# Tuning a nanobody against an Acidimicrobiaceae methyltransferase

This site on a methyltransferase from an Acidimicrobiaceae bacterium posed a mixed chemical problem: acidic side chains lay among aromatic rings, arginines and exposed backbone. A binder had to cover the nonpolar patches without leaving polar groups buried and unpaired. All structures and binding effects described here were computed, not measured.

Target sequence: MLQTPNSGWIDDQFLDPPEQYWRIGPYLVEDETIEEVEKDVFIPFIHRPLSRYVNTLAANGLLVQRMEEPAPPAGFLARAEEYAAASTIPRLLYLRTVKV

Starting nanobody: QVQLVESGGGLVQAGGSLRLSCAASRRLSGNYVVAWFRQAPGKEREFVAKIQMGGGYTTYGDSVKGRFTISRDNAEYLVYLQMDSLKPEDTAVYYCAARFNNGPGYRASDFNYWGQGTQVTVSS

The predicted pose of the binder on its target:
Amino acid sequence: MLQTPNSGWIDDQFLDPPEQYWRIGPYLVEDETIEEVEKDVFIPFIHRPLSRYVNTLAANGLLVQRMEEPAPPAGFLARAEEYAAASTIPRLLYLRTVKV
Amino acid sequence: QVQLVESGGGLVQAGGSLRLSCAASRRLSGNYVVAWFRQAPGKEREFVAKIQMGGGYTTYGDSVKGRFTISRDNAEYLVYLQMDSLKPEDTAVYYCAARFNNGPGYRASDFNYWGQGTQVTVSS
């Protein structure tokens, strides 16, 4: 959801105090890429605004009953100290729908 | 598939300056991070500096902060490392690396594209 053109982690050392944050970028611009996220691991990145998913599901008789935005798993956050800032940024979106 | 080629290494006296260049085979979009790493003989590869191509935000390793400057050209094909006030301890092979910016990591294992390296030697 938040992987858009120009999105990414920012270590902003111009702020006082320095901050880490996720830059969203052009969220309303739909995009599709295939990127190597680790050696020999290629992941398709498909961005659409959240409304595109919710409204498309609804148009096909699938109403969203519940939404979850879990924080990154503890194993990911424990990889190094610099990953601690990621604990407050969602990486996954789960939708539970009911067919009507 | 990005190919990276470093240039600009060489021999310089302590206190001198060098500018390294990293040329990418294609434009690196704003979703990419480019970094410089270095490896001295018998040591592990050390993070030097990184630049987030989107927005130009920079981060430096403690040992080079204030002396080195990472930058990019406007076309996003070249990344530079300006090295000032060089010390013999800066002697190493310098590597350019790139990765998709999907996490905050700056360790060598977080990067999947690498150049072949360029030697920098600082004489006392």

Residues are numbered sequentially along each chain, not by an antibody scheme. Every swap was in the binder, and each candidate was compared with the current lead, initially the starting nanobody.

## 1. Phe100 to Tyr

Swapping Phe100 to Tyr in CDR3 weakened predicted binding. The phenyl ring had rested against target Gln3, Glu35 and Phe45. The tyrosine variant could not be placed reliably, so the added hydroxyl's role was unclear.

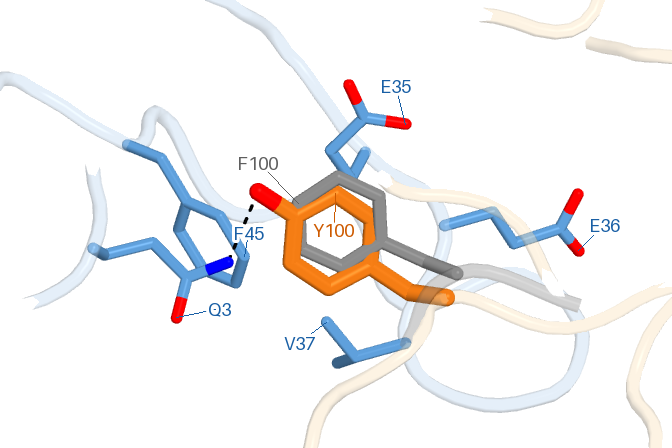
Phe100 to Tyr near target Gln3, Glu35 and Phe45, with the old side chain gray, the new one orange and target residues blue. Here and below, any dashes link polar atoms that lie close in one sampled model; only those that persist from model to model count as bonds in the text.

## 2. Gly103 to Arg

With Gly103 to Arg in CDR3, the candidate outperformed the starting design in silico and became the current lead. Glycine had only grazed the target. Arginine formed a salt bridge with target Glu38, hydrogen-bonded to the Val37 backbone and lay against Tyr83. These gains apparently outweighed its proximity to the target's positive Arg79 and a lost salt bridge between binder Arg107 and target Glu82.

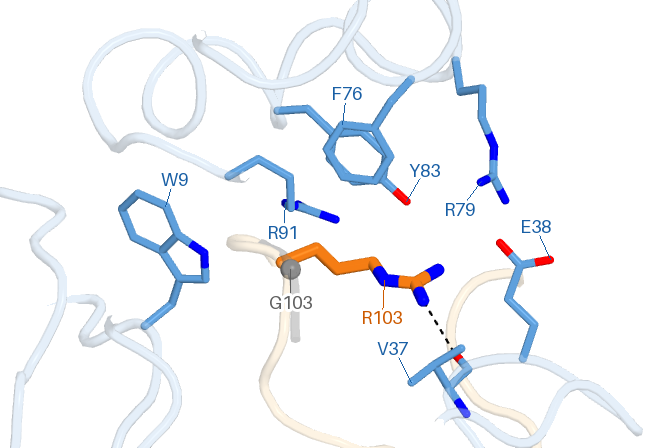
Gly103 to Arg near target Val37, Glu38, Arg79 and Tyr83.

## 3. Asn101 to Phe

Asn101 to Phe, also in CDR3, brought a large predicted loss. Asparagine had fitted against target Gly8 and Trp9, hydrogen-bonding to the Trp9 backbone. A phenyl ring cannot make that bond, though without a dependable pose this explanation remained tentative.

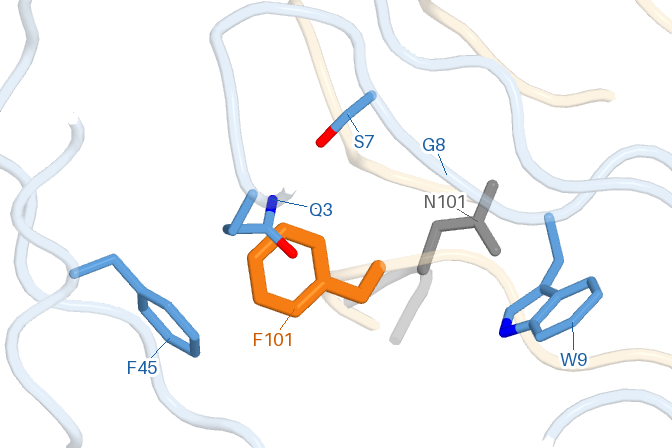
Asn101 to Phe, overlaid on the earlier design's pose, near target Gly8 and Trp9.

## 4. Gly55 to Ala

Predicted binding was essentially unchanged by Gly55 to Ala in CDR2. The new methyl group met target Arg23, which glycine had hardly reached. Binder Tyr57 gained contacts while Gln52 lost a hydrogen bond, with no clear net benefit, and glycine was kept.

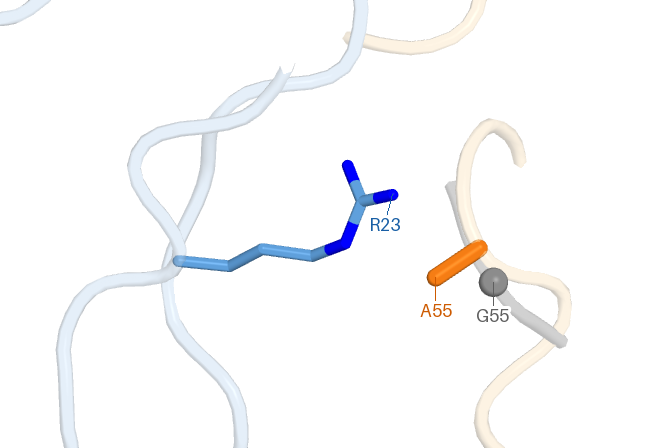
Gly55 to Ala beside target Arg23.

## 5. Phe100 to Pro

The Phe100 to Pro candidate underperformed in silico. Proline touched only target Glu36, giving up the ring's contacts with Gln3, Glu35, Val37 and Phe45. Binder Asn31 also lost its hydrogen bonds to target Thr4 and Ser7, suggesting that the disturbance spread to CDR1.

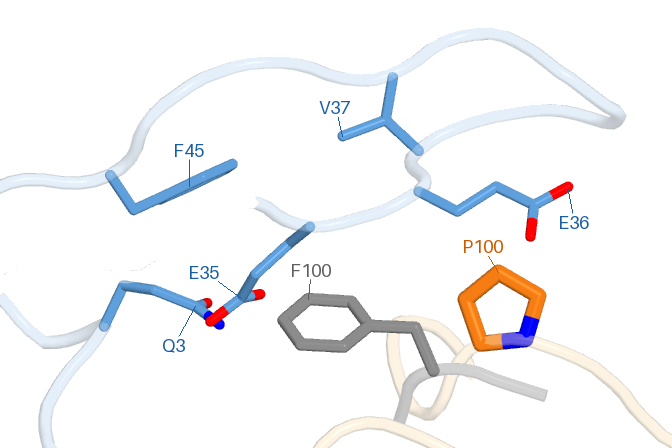
Phe100 to Pro near target Gln3, Glu35, Glu36, Val37 and Phe45.

## 6. Phe100 to Tyr

Phe100 to Tyr, now alongside Arg103, was expected to reduce affinity. Tyrosine kept the ring's packing and added a hydrogen bond to target Gln3, so the contacts did not explain the loss. One possibility was that the bond failed to repay the cost of taking the hydroxyl out of water.

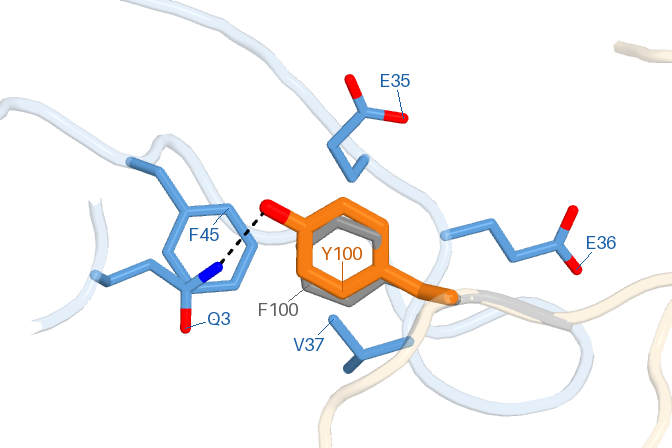
Phe100 to Tyr near target Gln3, Glu35, Val37 and Phe45.

## 7. Tyr32 to Trp

Tyr32 to Trp in CDR1 improved predicted binding and was carried forward. Like tyrosine, tryptophan hydrogen-bonded to target Glu35, but its packing shifted from Glu35 to Glu36. Binder Ser29 also gained a hydrogen bond to Glu35. The larger indole may have suited this acidic strand by covering a different surface while still offering a donor.

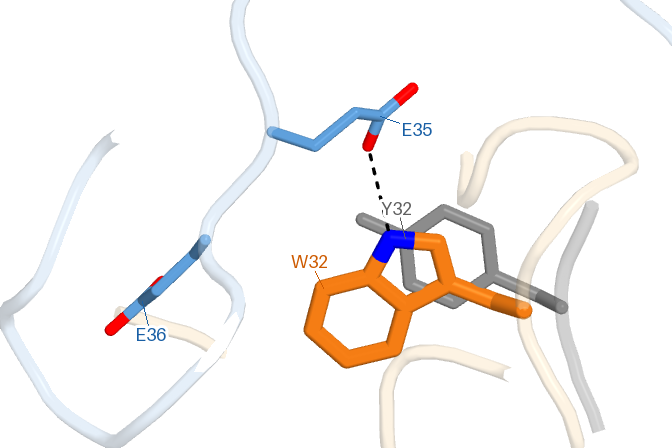
Tyr32 to Trp beside target Glu35 and Glu36.

## 8. Gly105 to Arg

Predicted binding was much weaker after Gly105 to Arg in CDR3. The glycine backbone had hydrogen-bonded to target Asp11, whereas arginine lost that bond and leaned on Gln20. Binder Lys50 also stopped packing against Asp11. Despite the acid nearby, the loop seemed to need glycine's small size or backbone freedom more than a positive charge.

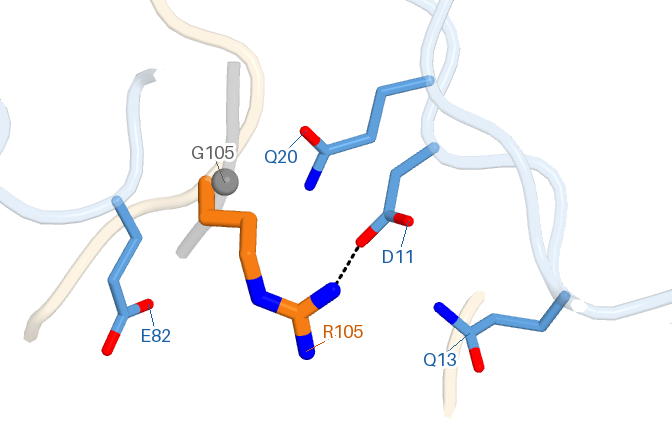
Gly105 to Arg near target Asp11 and Gln20.

## 9. Phe100 to Ile

Phe100 to Ile was expected to reduce affinity sharply. Of the ring's target partners, isoleucine kept only Val37, and binder Asn31 lost its bonds to the target's Thr4 and Ser7 backbone. Being hydrophobic was apparently not enough without the reach of a flat ring.

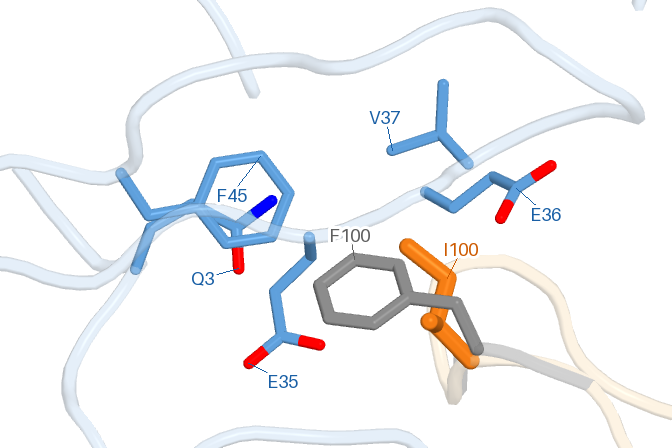
Phe100 to Ile near target Gln3, Glu35, Val37 and Phe45.

## 10. Tyr57 to Trp and Asn112 to Ser

Together, Tyr57 to Trp in CDR2 and Asn112 to Ser in CDR3 gave a predicted gain, and both entered the current lead. Tyrosine had touched only target Ile10, while tryptophan also covered Asp12 and Phe14 and hydrogen-bonded to the Asp11 backbone. Serine gave up asparagine's contact with target Glu38, stayed against Lys39 and bonded to its backbone. Either swap could have supplied the benefit.

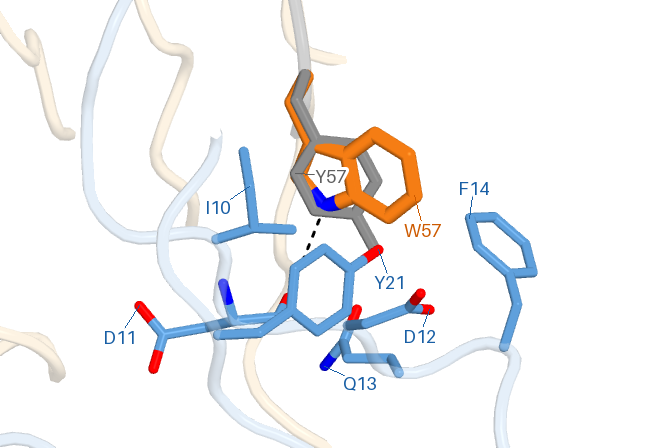
Tyr57 to Trp near target Ile10, Asp11, Asp12 and Phe14.

## 11. Asn101 to Val

Asn101 to Val greatly reduced predicted binding. Valine still met target Gly8 but lost both the packing and the backbone hydrogen bond at Trp9. With a small and a large nonpolar replacement both disfavored, the polar amide looked important.

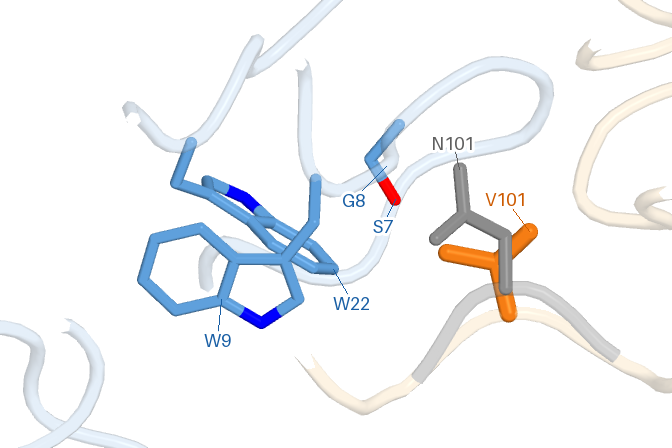
Asn101 to Val beside target Gly8 and Trp9.

## 12. Gly105 to Arg and Asp110 to Ser

The candidate combining Gly105 to Arg and Asp110 to Ser, both in CDR3, underperformed badly in silico. Arg105 lay against target Glu82, without the backbone bond to Asp11. Serine lost aspartate's hydrogen bond and packing with target Tyr83. Arg105 had already been costly alone, so the effect of Ser110 could not be separated out.

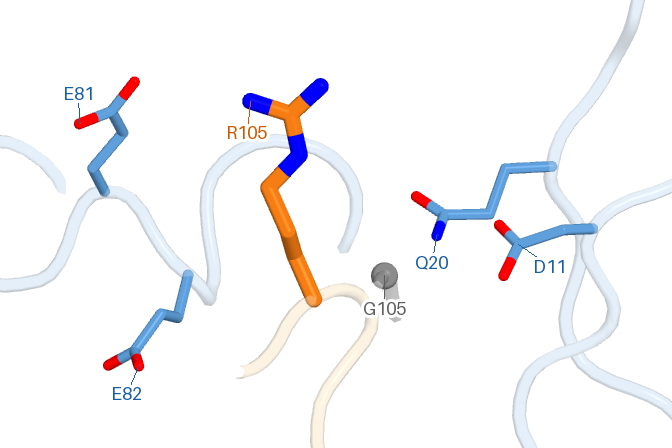
Gly105 to Arg near target Asp11, Gln20 and Glu82.

## 13. Phe100 to Tyr and Tyr113 to Ala

A large predicted loss followed Phe100 to Tyr paired with Tyr113 to Ala in CDR3. Tyr100 again kept its packing and bonded to target Gln3. Alanine made no lasting contact where Tyr113 had hydrogen-bonded to target Glu36 and covered Glu36 and Lys39. That probably deepened the loss seen with Tyr100 alone, although Ala113 was never tested separately.

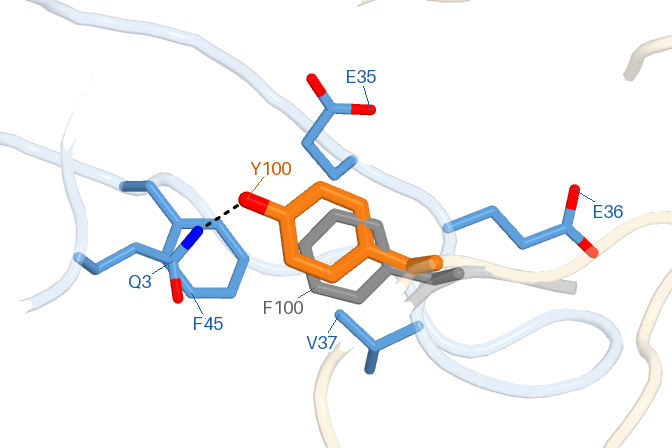
Phe100 to Tyr near target Gln3, Glu35, Val37 and Phe45.

## 14. Arg103 to Gly and Gly105 to Arg

Arg103 to Gly with Gly105 to Arg left predicted binding far weaker. Position 103 lost the salt bridge to target Glu38 and its contacts with Phe76 and Tyr83. Arg105 only brushed target Glu82, and the bond to Asp11 was gone. Moving the arginine kept the loop's net charge, which suggested that placement mattered more than charge alone.

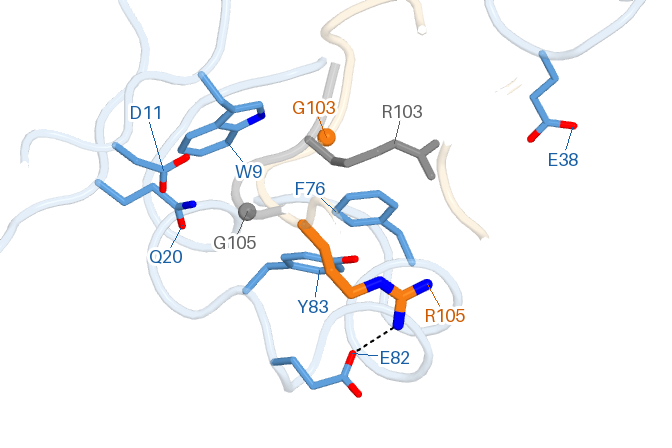
Arg103 to Gly and Gly105 to Arg near target Asp11, Glu38, Phe76, Glu82 and Tyr83.

## 15. Arg107 to His and Asp110 to Glu

Predicted binding was reduced by the CDR3 pair Arg107 to His and Asp110 to Glu. Arginine had lain along target Ala80 and Glu82 and hydrogen-bonded to Tyr83, whereas the shorter histidine scarcely reached Glu82. Glutamate kept aspartate's bond to Tyr83 but not its packing. Thinner coverage of this helix was a plausible cause, attributable to neither swap alone.

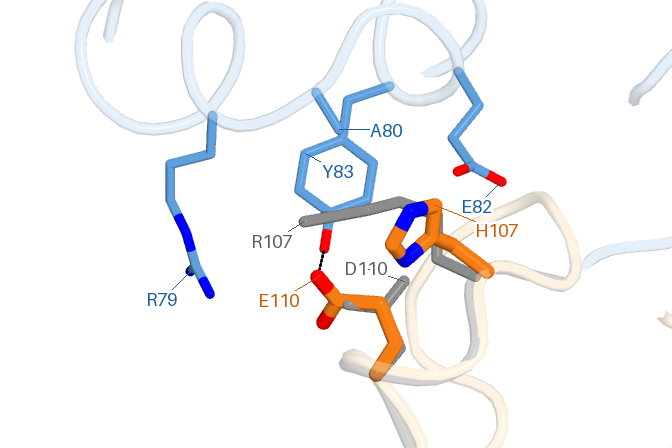
Arg107 to His and Asp110 to Glu near target Ala80, Glu82 and Tyr83.

## 16. Arg103 to Ser

Arg103 to Ser produced a predicted loss. Serine still touched target Phe76 and Tyr83 and hydrogen-bonded to Tyr83, but the Glu38 salt bridge disappeared. That ion pair seemed to be worth more than relief from the like charge of target Arg79.

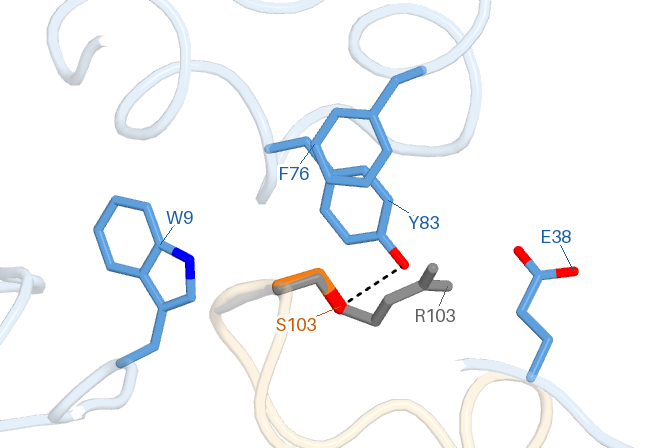
Arg103 to Ser near target Glu38, Phe76 and Tyr83.

## 17. Asn31 to Thr

Asn31 to Thr in CDR1 was expected to reduce affinity greatly. Asparagine had hydrogen-bonded to the backbone of target Thr4 and Ser7 and to the Ser7 side chain. Threonine bonded to target Glu35 instead, while binder Ser29 and Trp32 lost their bonds to that acid. The shorter, branched side chain probably could not replace the amide and unsettled its neighbors.

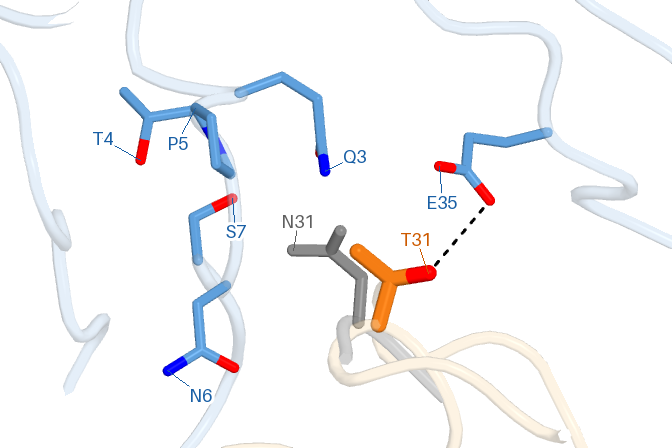
Asn31 to Thr near target Thr4, Ser7 and Glu35.

## What the target wants from a binder

The best design overall was candidate 10, carrying Tyr32 to Trp, Tyr57 to Trp, Gly103 to Arg and Asn112 to Ser. Its interface was modelled with confidence, and its predicted binding was much stronger than the starting nanobody's.

Final sequence: QVQLVESGGGLVQAGGSLRLSCAASRRLSGNWVVAWFRQAPGKEREFVAKIQMGGGWTTYGDSVKGRFTISRDNAEYLVYLQMDSLKPEDTAVYYCAARFNNRPGYRASDFSYWGQGTQVTVSS

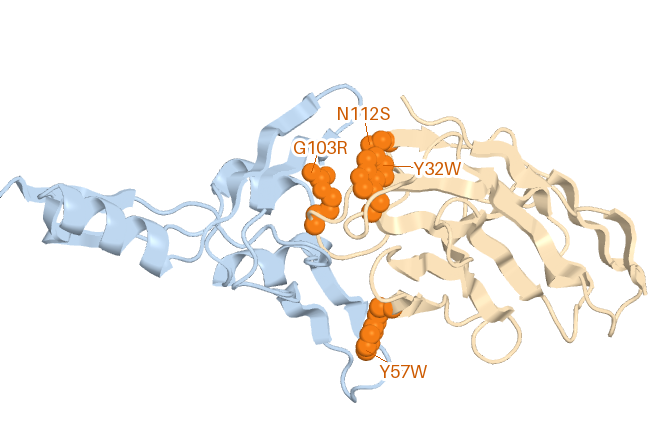
The final complex, with the target pale blue, the binder pale orange and side chains that differ from the start as orange spheres.

The predictions favored asparagine at binder positions 31 and 101, where amides paired with exposed backbone near the target's N terminus. They favored phenylalanine at 100 against target Val37 and Phase45's neighboring surface, tryptophan at 32 along Glu35 and Glu36, arginine at 103 opposite Glu38, and glycine at 105 beside Asp11. Binder Trp57, Arg107, Asp110, Ser112 and Tyr113 were supported only by paired swaps.

They disfavored nonpolar side chains at 101, threonine at 31, and tyrosine, proline or isoleucine at 100. Arginine at 105 was also best avoided: despite the site's many acids, the predictions rewarded an added positive charge where it reached a partner, and penalized it where it displaced a backbone hydrogen bond.